# Designing a nanobody against a Flavobacteriaceae HMA domain-containing protein

Target, an HMA domain-containing protein from Flavobacteriaceae: MEQLQTITFGVQGNCGMCKSTIEKSVNSVNGVSNSVWESEKKEIEISFNASKTNETAIHNAIAASGYRTDIVPENEEAYKNLPGCCKYTK

Starting nanobody, numbered sequentially along its chain: QVQLQESGGGLVQAGGSLRLSCAASGTIISKYNSGWYRQAPGKERELVAGILVDGRTAYADSVKGRFTISRDNAKNTVYLQMNSLKPEDTAVYYCAVIIRDESLGNMLFIYWGQGTQVTVSS

Folding the sequences together gives this model.
Amino acid sequence: MEQLQTITFGVQGNCGMCKSTIEKSVNSVNGVSNSVWESEKKEIEISFNASKTNETAIHNAIAASGYRTDIVPENEEAYKNLPGCCKYTK
Amino acid sequence: QVQLQESGGGLVQAGGSLRLSCAASGTIISKYNSGWYRQAPGKERELVAGILVDGRTAYADSVKGRFTISRDNAKNTVYLQMNSLKPEDTAVYYCAVIIRDESLGNMLFIYWGQGTQVTVSS
């Protein structure tokens, strides 16, 4: 049975390249149907099937791509490999 | 100014329980998202449990059903109750506060505690 949910949380990013990477990382999580990261608010809105995934898994996927979230710090190696325009002040 | 002090770690046998405390000073902990994180030797620091301002919680799959995060606003403290401990839970446990600063373009800043060692023997 599908359990569709929509959540919003903070994700640190700077630019359009950040938006593409963040959204791609989230959309690759099995069960996510859509995500939109907004650069001024530094928030992502995500629609997903709660029977297939959960909020924690989505946070971890974003952090693994190098971007910190409201509760998960960025993976340090992934952050170091980001393009310069995507690196934020830590 | 923001300071976090972890306590409650130690040596415990597998199957045992520990309760970690993270006392905050220089801030009001309920105003911010916070969490417990751990780092085992040779591994990356990982989220164990998070608690958001609105009360939502998040847990690593490896600890679901065994660990419980909670917040006591009167004591300005975040807790991690760890039950059914396993040798794999051995790590330094850190608490952190994540602050969203609207005056700095909604940047997310992380303030870390010093860490407390948890060792689970078989």

All structures and binding effects here are computed predictions, not measurements.

## The CDR2 and CDR3 contacts

Is predicted binding preserved, improved or reduced by the binder mutations Tyr59Ser, Arg100Thr and Phe109Met together? It is greatly reduced, and the starting design remains the incumbent, the best so far. There, CDR2's Tyr59 hydrogen-bonds through its backbone to target Thr56. In CDR3, Arg100 bonds to the backbone of target Lys41 and Lys42, while Phe109 grazes target Arg68. The mutant has no reliable pose, so the loss cannot be traced to any one mutation.

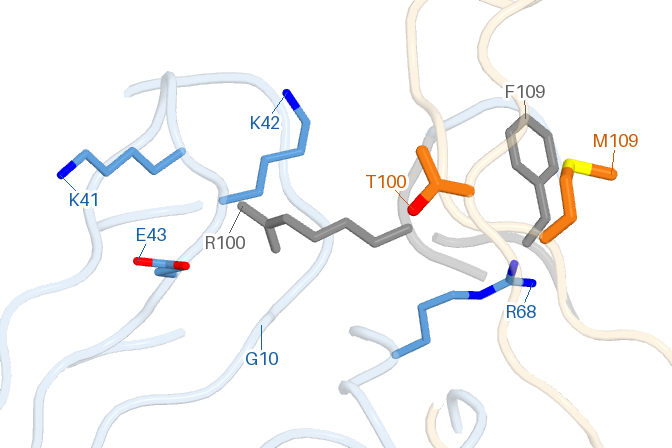
Arg100Thr and Phe109Met laid onto the earlier pose near target Lys41, Lys42 and Arg68, with old side chains gray, new ones orange and target residues blue. Each close-up shows one of several predicted models, with close polar atoms joined by dashes; the description keeps to bonds found in a majority of the models.

Imagine a mutant that differs only by Tyr59Met. How would its affinity compare? It is predicted to be higher, and this mutant becomes the incumbent. The contacts do not explain why: Met59 only brushes target Thr56 where tyrosine made a backbone hydrogen bond, and framework Glu44 loses its bond to target Asn75.

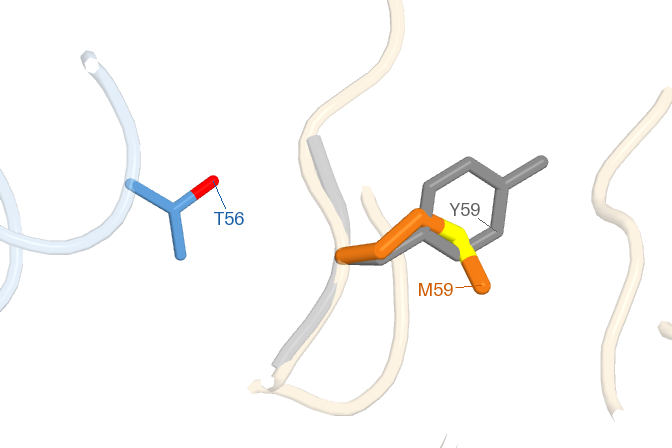
Tyr59Met beside target Thr56.

What is the expected outcome of Ile98Leu in CDR3? Binding is probably diminished, so isoleucine stays. Ile98 rests against target Asp70, and leucine touches both Asp70 and Ile71. Extra contact need not mean a better fit. Leucine branches farther from the backbone, a shape that may suit this spot less well.

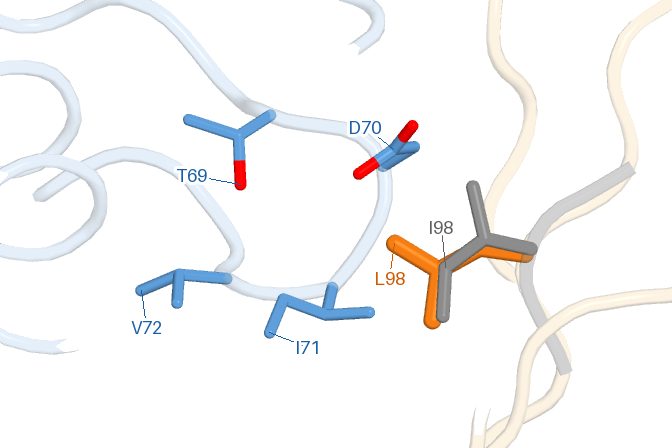
Ile98Leu beside target Thr69, Asp70, Ile71 and Val72.

Does Ala58Leu in CDR2 make the binder less effective? No, it is predicted to be more effective, and Leu58 is carried forward. Alanine hardly reaches target Thr56, whereas leucine settles against Glu55 on the same target helix. The larger side chain plausibly fills spare room along the nonpolar stem of that glutamate.

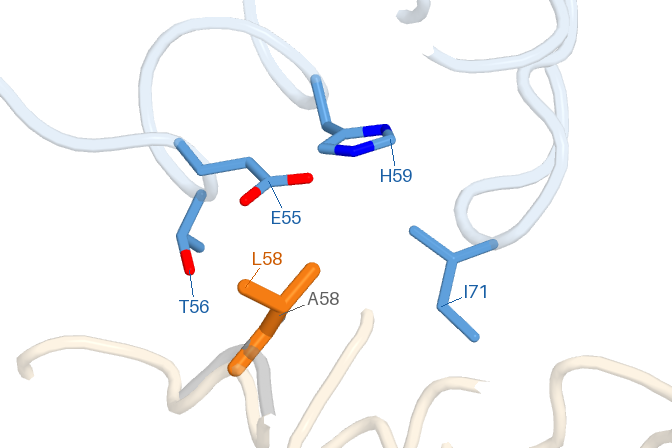
Ala58Leu with target Glu55, Thr56, His59 and Ile71.

## Along the target's Arg68–Pro73 loop

Would you class binding after Asn33Arg, in CDR1, as increased, decreased or unchanged? It is sharply decreased in the prediction, and the mutation is dropped. In the incumbent, Asn33 hydrogen-bonds to both the side chain and backbone of target Asp70. Arginine lies against Asp70 and forms a salt bridge, while binder Leu47 and Arg100 gain contacts with target Ile71 and Glu43, respectively. These additions apparently cannot replace the close fit of a short polar side chain.

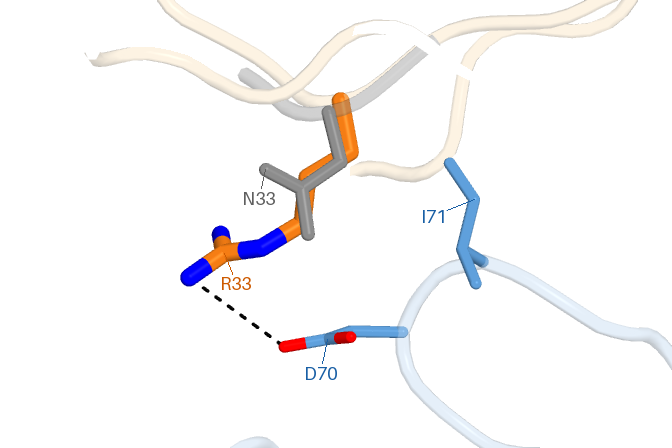
Asn33Arg beside target Asp70 and Ile71.

Do Val53Arg in CDR2, with Ile98Val and Ile110Tyr in CDR3, preserve, improve or reduce binding? They improve predicted binding, and all three enter the incumbent. Position 53 has no lasting target contact before or after. Val98 keeps target Asp70 but gives up Ile71, which Ile98 also touches in the preceding design, and framework Leu47 picks up Ile71.

Ile110 meets target Arg68 and Pro73. Tyrosine keeps these, adds Ile71 and Val72, and hydrogen-bonds to the backbone of Thr69, Ile71 and Val72. A ring with a hydroxyl suits a loop offering both nonpolar surface and exposed backbone. Tyr110 is thus a plausible source of the gain, though no mutant isolates it.

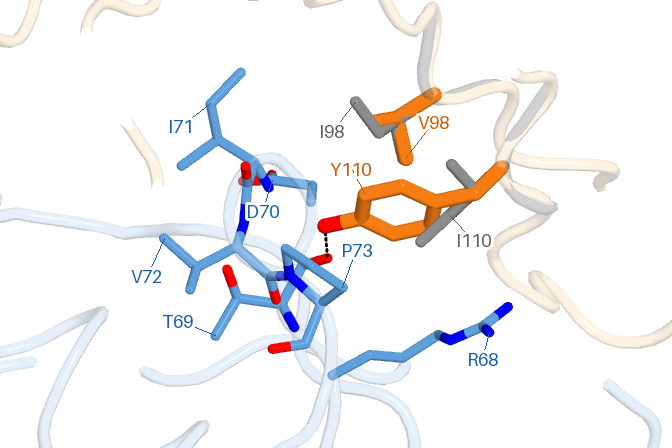
Ile110Tyr and Ile98Val along target residues Arg68 to Pro73.

## CDR3 beside the target's Glu40–Glu43 stretch

Suppose the only difference from the incumbent is Asn106Val. How would affinity compare? It is predicted to be roughly unchanged, and Asn106 is retained. Asparagine bonds to the backbone of target Glu40 and leans on Lys41. Valine instead leans on Lys42 and bonds through its own backbone to target Gln12. Binder Gly105 loses its bond to Lys42, and Leu108 its contact with target Thr69. The gains and losses seem to balance.

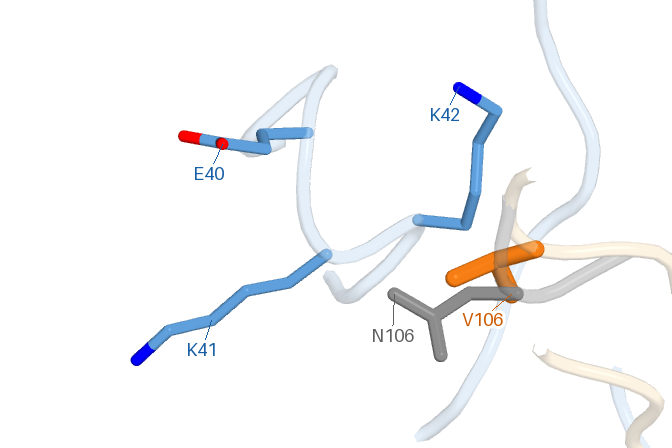
Asn106Val near target Glu40, Lys41 and Lys42.

What should we expect from Arg100Lys? Binding is probably unchanged, and the incumbent stands. Arginine hydrogen-bonds to the backbone of target Lys41, whereas lysine makes a salt bridge with target Glu43. Either long, positive side chain appears able to find a partner here.

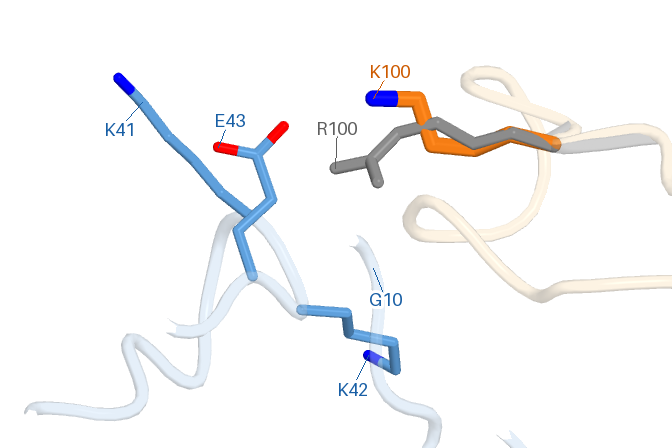
Arg100Lys with target Gly10, Lys41, Lys42 and Glu43.

Does Gly105Tyr weaken the binder? No, it is modelled as about equally effective, so glycine stays. Both residues hydrogen-bond to target Lys42 through their backbone. That bond needs no particular side chain, and the added ring finds no further contact.

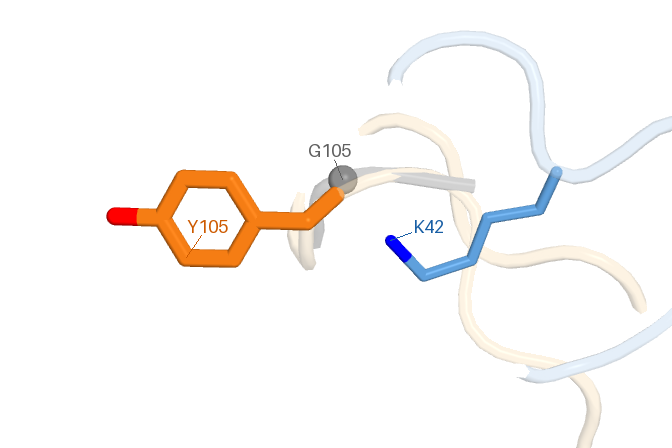
Gly105Tyr beside target Lys42.

## The Glu55 helix and the surface around Ile71

Is binding increased, decreased or unchanged by Arg56Lys in CDR2? It is predicted to be essentially unchanged, and Arg56 remains. Lysine keeps the positive charge and reproduces arginine's salt bridge with target Glu55, so arginine's broader tip seems to offer no advantage.

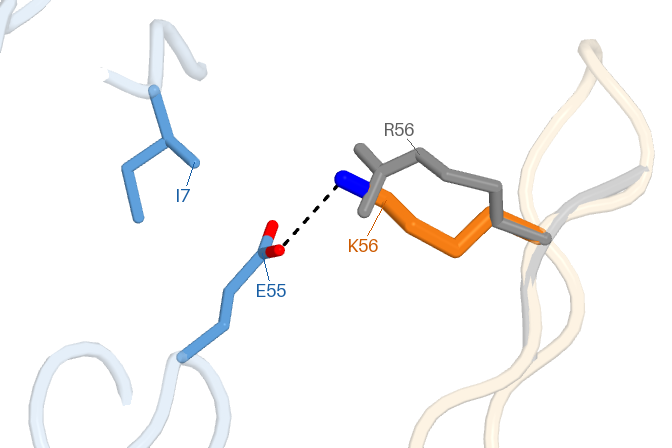
Arg56Lys with target Ile7 and Glu55.

Is binding preserved, improved or reduced after Asn33Ser, Leu58Ala and Asn106Gly? The prediction is a large reduction, and none is kept. The binder adopts a different pose. Ser33 touches target Ile71 in place of asparagine's hydrogen bonds to Asp70. Position 58 moves from target Glu55 to Val72, and Gly106 has no stable contact where asparagine held target Glu40 and Lys41. Shortening all three side chains may remove too much of what positions the binder. Leu58Ala also reverses an earlier gain, but its share of this loss is unknown.

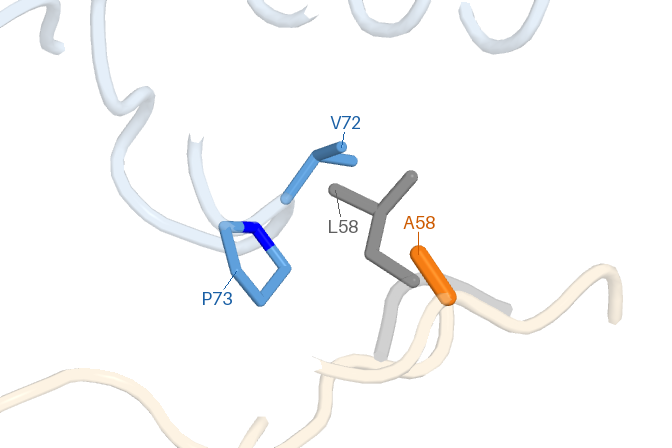
Leu58Ala near target Val72 and Pro73, with the old binder laid onto the new pose.

Picture the incumbent with only Gly35Ala, in CDR1. Where would its affinity fall? It is expected to be comparable, and the mutation is not adopted. Glycine scarcely meets target Ile71, while alanine's methyl group rests on it. The methyl fits, but perhaps adds little because binder Tyr37, Leu47 and Leu52 already surround that isoleucine.

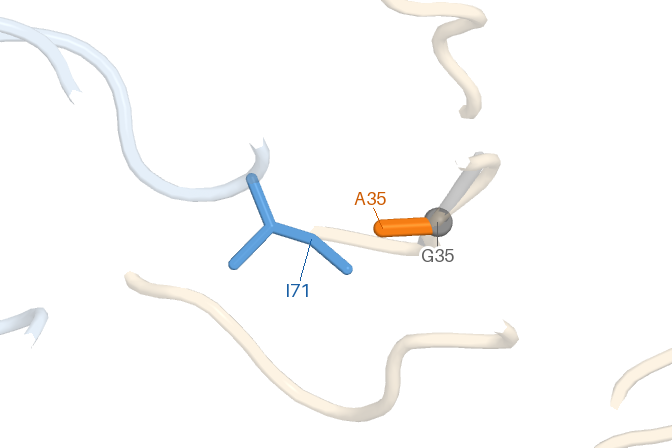
Gly35Ala beside target Ile71.

What is the likely outcome of Gly50Arg and Leu58Phe in CDR2 with Phe109Tyr in CDR3? Predicted binding is greatly diminished, and the incumbent holds. Beforehand, Gly50 just reaches target Ile71, Leu58 lies against Glu55 and Phe109 skims Arg68. Afterwards, no pose is dependable enough to read contacts from. A long, charged arginine could crowd the nonpolar surroundings of Ile71, but the other two mutations cannot be ruled out.

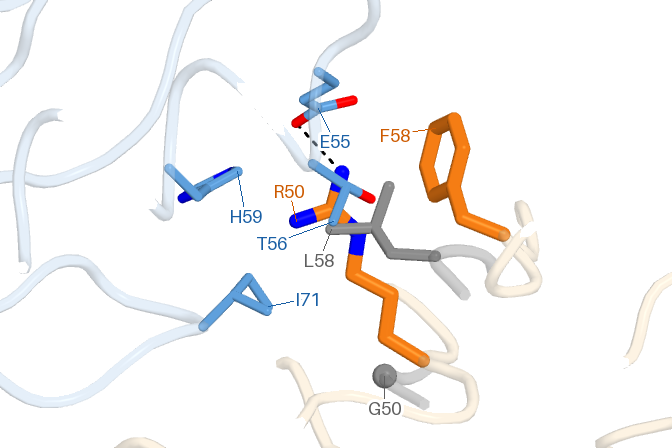
Gly50Arg and Leu58Phe with target Glu55, Thr56, His59 and Ile71.

## Across the CDR2 and CDR3 faces

Do Leu52Tyr in CDR2, with Arg100Gln and Leu108Glu in CDR3, make the binder less effective? Yes, predicted binding is weaker, and they are set aside. Position 52 leaves target Ile71 to lie against Glu55 and hydrogen-bond to Glu55 and His59. Gln100 loses arginine's bond to target Lys41 without a steady replacement.

Leu108 nestles among target Gly10, Val11, Gln12, Thr69 and Asp70, with backbone bonds to Gln12 and Arg68. Glutamate keeps only the Arg68 bond and the Asp70 contact, bringing two negative charges together. Elsewhere, binder Asn33 loses a bond to Asp70, Gly105 its bond to Lys42 and Leu47 its contact with Ile71. Binder Asn33 and Leu58 now touch Ile71, and Glu44 bonds to target Asn75. Repulsion and lost packing at 108 are a reasonable explanation, though the mutations are not separated.

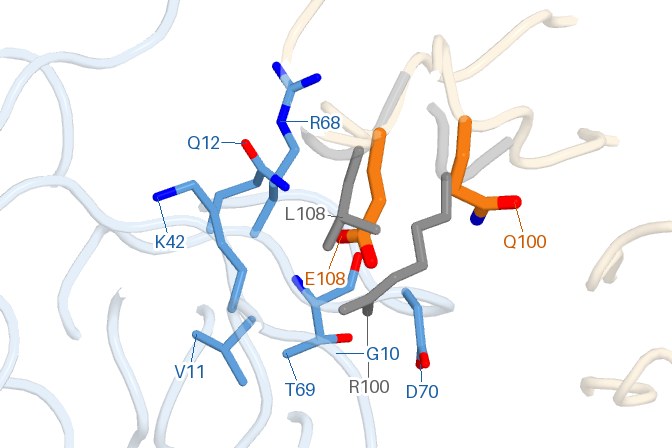
Leu108Glu and Arg100Gln with target Gly10 to Gln12, Lys42 and Arg68 to Asp70.

How would you classify binding after Arg56Leu: increased, decreased or unchanged? It is about unchanged in the model, and arginine stays. The salt bridge to target Glu55 disappears, and leucine makes only glancing contact. Together with the lysine mutant, this suggests the charge pair contributes little, perhaps because water competes for it.

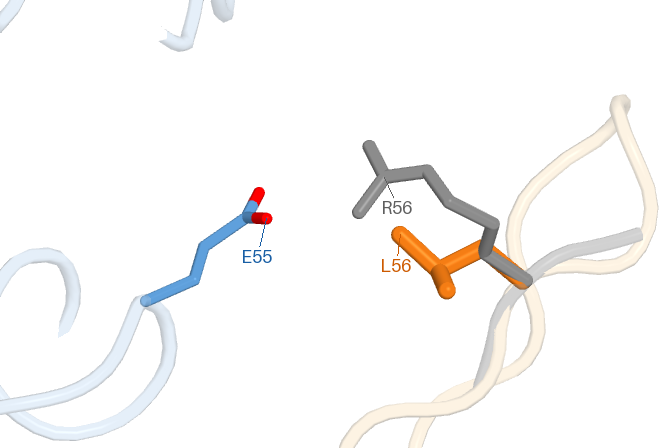
Arg56Leu beside target Glu55.

Do the CDR3 mutations Gly105Glu, Asn106Leu and Tyr110Arg preserve, improve or reduce binding? They greatly reduce predicted binding, leaving the incumbent in place. Glu105 only brushes target Lys42, losing the backbone bond. Leu106 lies against target Lys41 and Lys42 but gives up the bond to Glu40.

Arg110 still bonds to the backbone of target Thr69 and Ile71 and touches Pro73. However, it loses tyrosine's other packing and the Val72 bond, and brings positive charge close to target Arg68. Binder Leu108 also slips off target Gly10 and Val11. Since 105 and 106 each tolerate another substitution, Arg110 is the likeliest cause, though it is not tested alone.

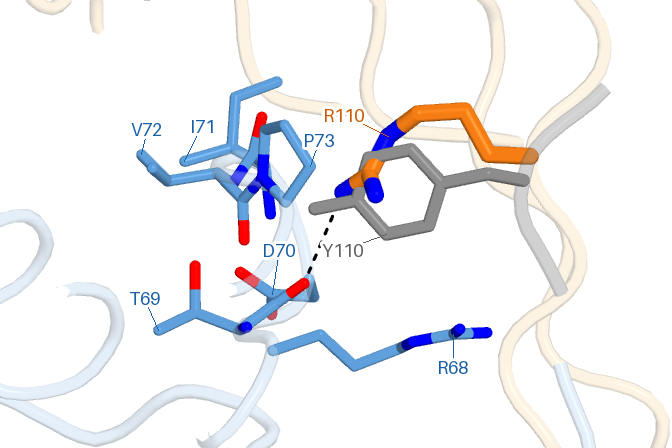
Tyr110Arg along target residues Arg68 to Pro73.

If Met59Thr in CDR2 is the only change, how does affinity compare? It is predicted to be similar, and methionine is kept. In the incumbent, Met59 makes a backbone hydrogen bond to target Thr56, which threonine barely reaches. That bond comes and goes without tracking the outcomes, so it seems to matter little.

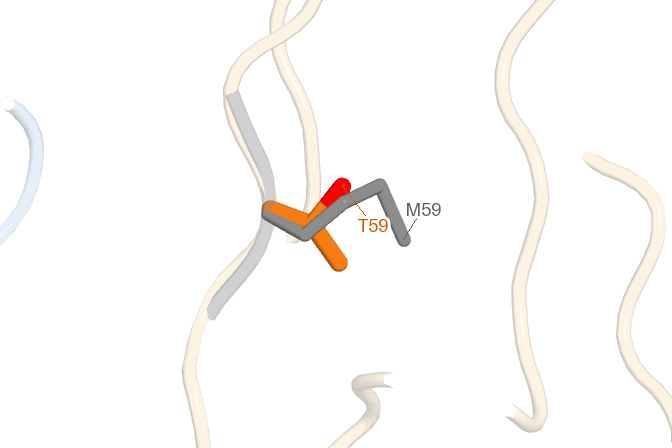
Met59Thr, with no target residue close enough to be drawn.

What outcome is expected from Asn106Gly alone? Binding is probably unchanged, and the incumbent stays. Asparagine's bond to target Glu40 and contact with Lys41 give way to faint contacts with Gln12, Lys41 and Lys42. The side chain appears dispensable. The earlier loss with Asn33Ser, Leu58Ala and Asn106Gly therefore more likely arises from the first two, or from the combination.

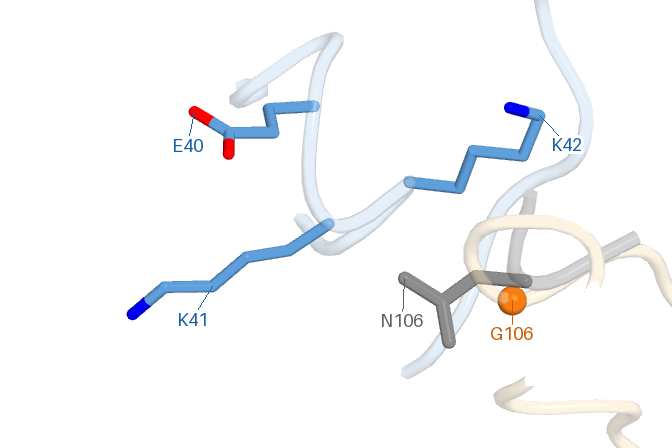
Asn106Gly near target Glu40, Lys41 and Lys42.

## The whole interface

The best design carries Val53Arg, Ala58Leu, Tyr59Met, Ile98Val and Ile110Tyr. It is predicted to bind far better than the starting nanobody, with a confidently modelled interface.

Its sequence is: QVQLQESGGGLVQAGGSLRLSCAASGTIISKYNSGWYRQAPGKERELVAGILRDGRTLMADSVKGRFTISRDNAKNTVYLQMNSLKPEDTAVYYCAVVIRDESLGNMLFYYWGQGTQVTVSS

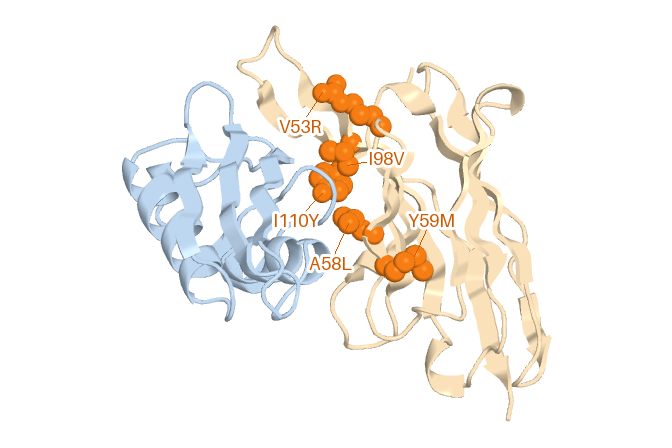
The final complex, with the target pale blue, the binder pale orange and side chains that differ from the start as orange spheres.

The predictions favor a binder that closely follows the target's Arg68–Pro73 loop. That means a short hydrogen-bonding asparagine at binder position 33 for target Asp70, and a tyrosine at 110 to cover the loop and bond to its backbone. Nonpolar Leu108 lies between this loop and target Gly10 to Gln12. Evidence for 108 and 110 comes only from combined mutations. Binder Tyr37, Leu47, Leu52 and Trp112 supply aromatic and aliphatic cover for target Ile71 to Pro73, although none is tested alone.

The models also prefer leucine to alanine at binder position 58, against the target helix, and methionine to tyrosine at 59, where threonine serves about equally. At 98, β-branched isoleucine or valine appears in the favored designs, while leucine fares worse than isoleucine. Positions 56, 105 and 106 tolerate quite different side chains, 100 accepts arginine or lysine, and 35 accepts glycine or alanine.

The predictions argue against arginine at 33, despite its salt bridge. More tentatively, they discourage a bulky charged residue at 50, a negative charge at 108 beside target Asp70, and a positive charge at 110 beside target Arg68.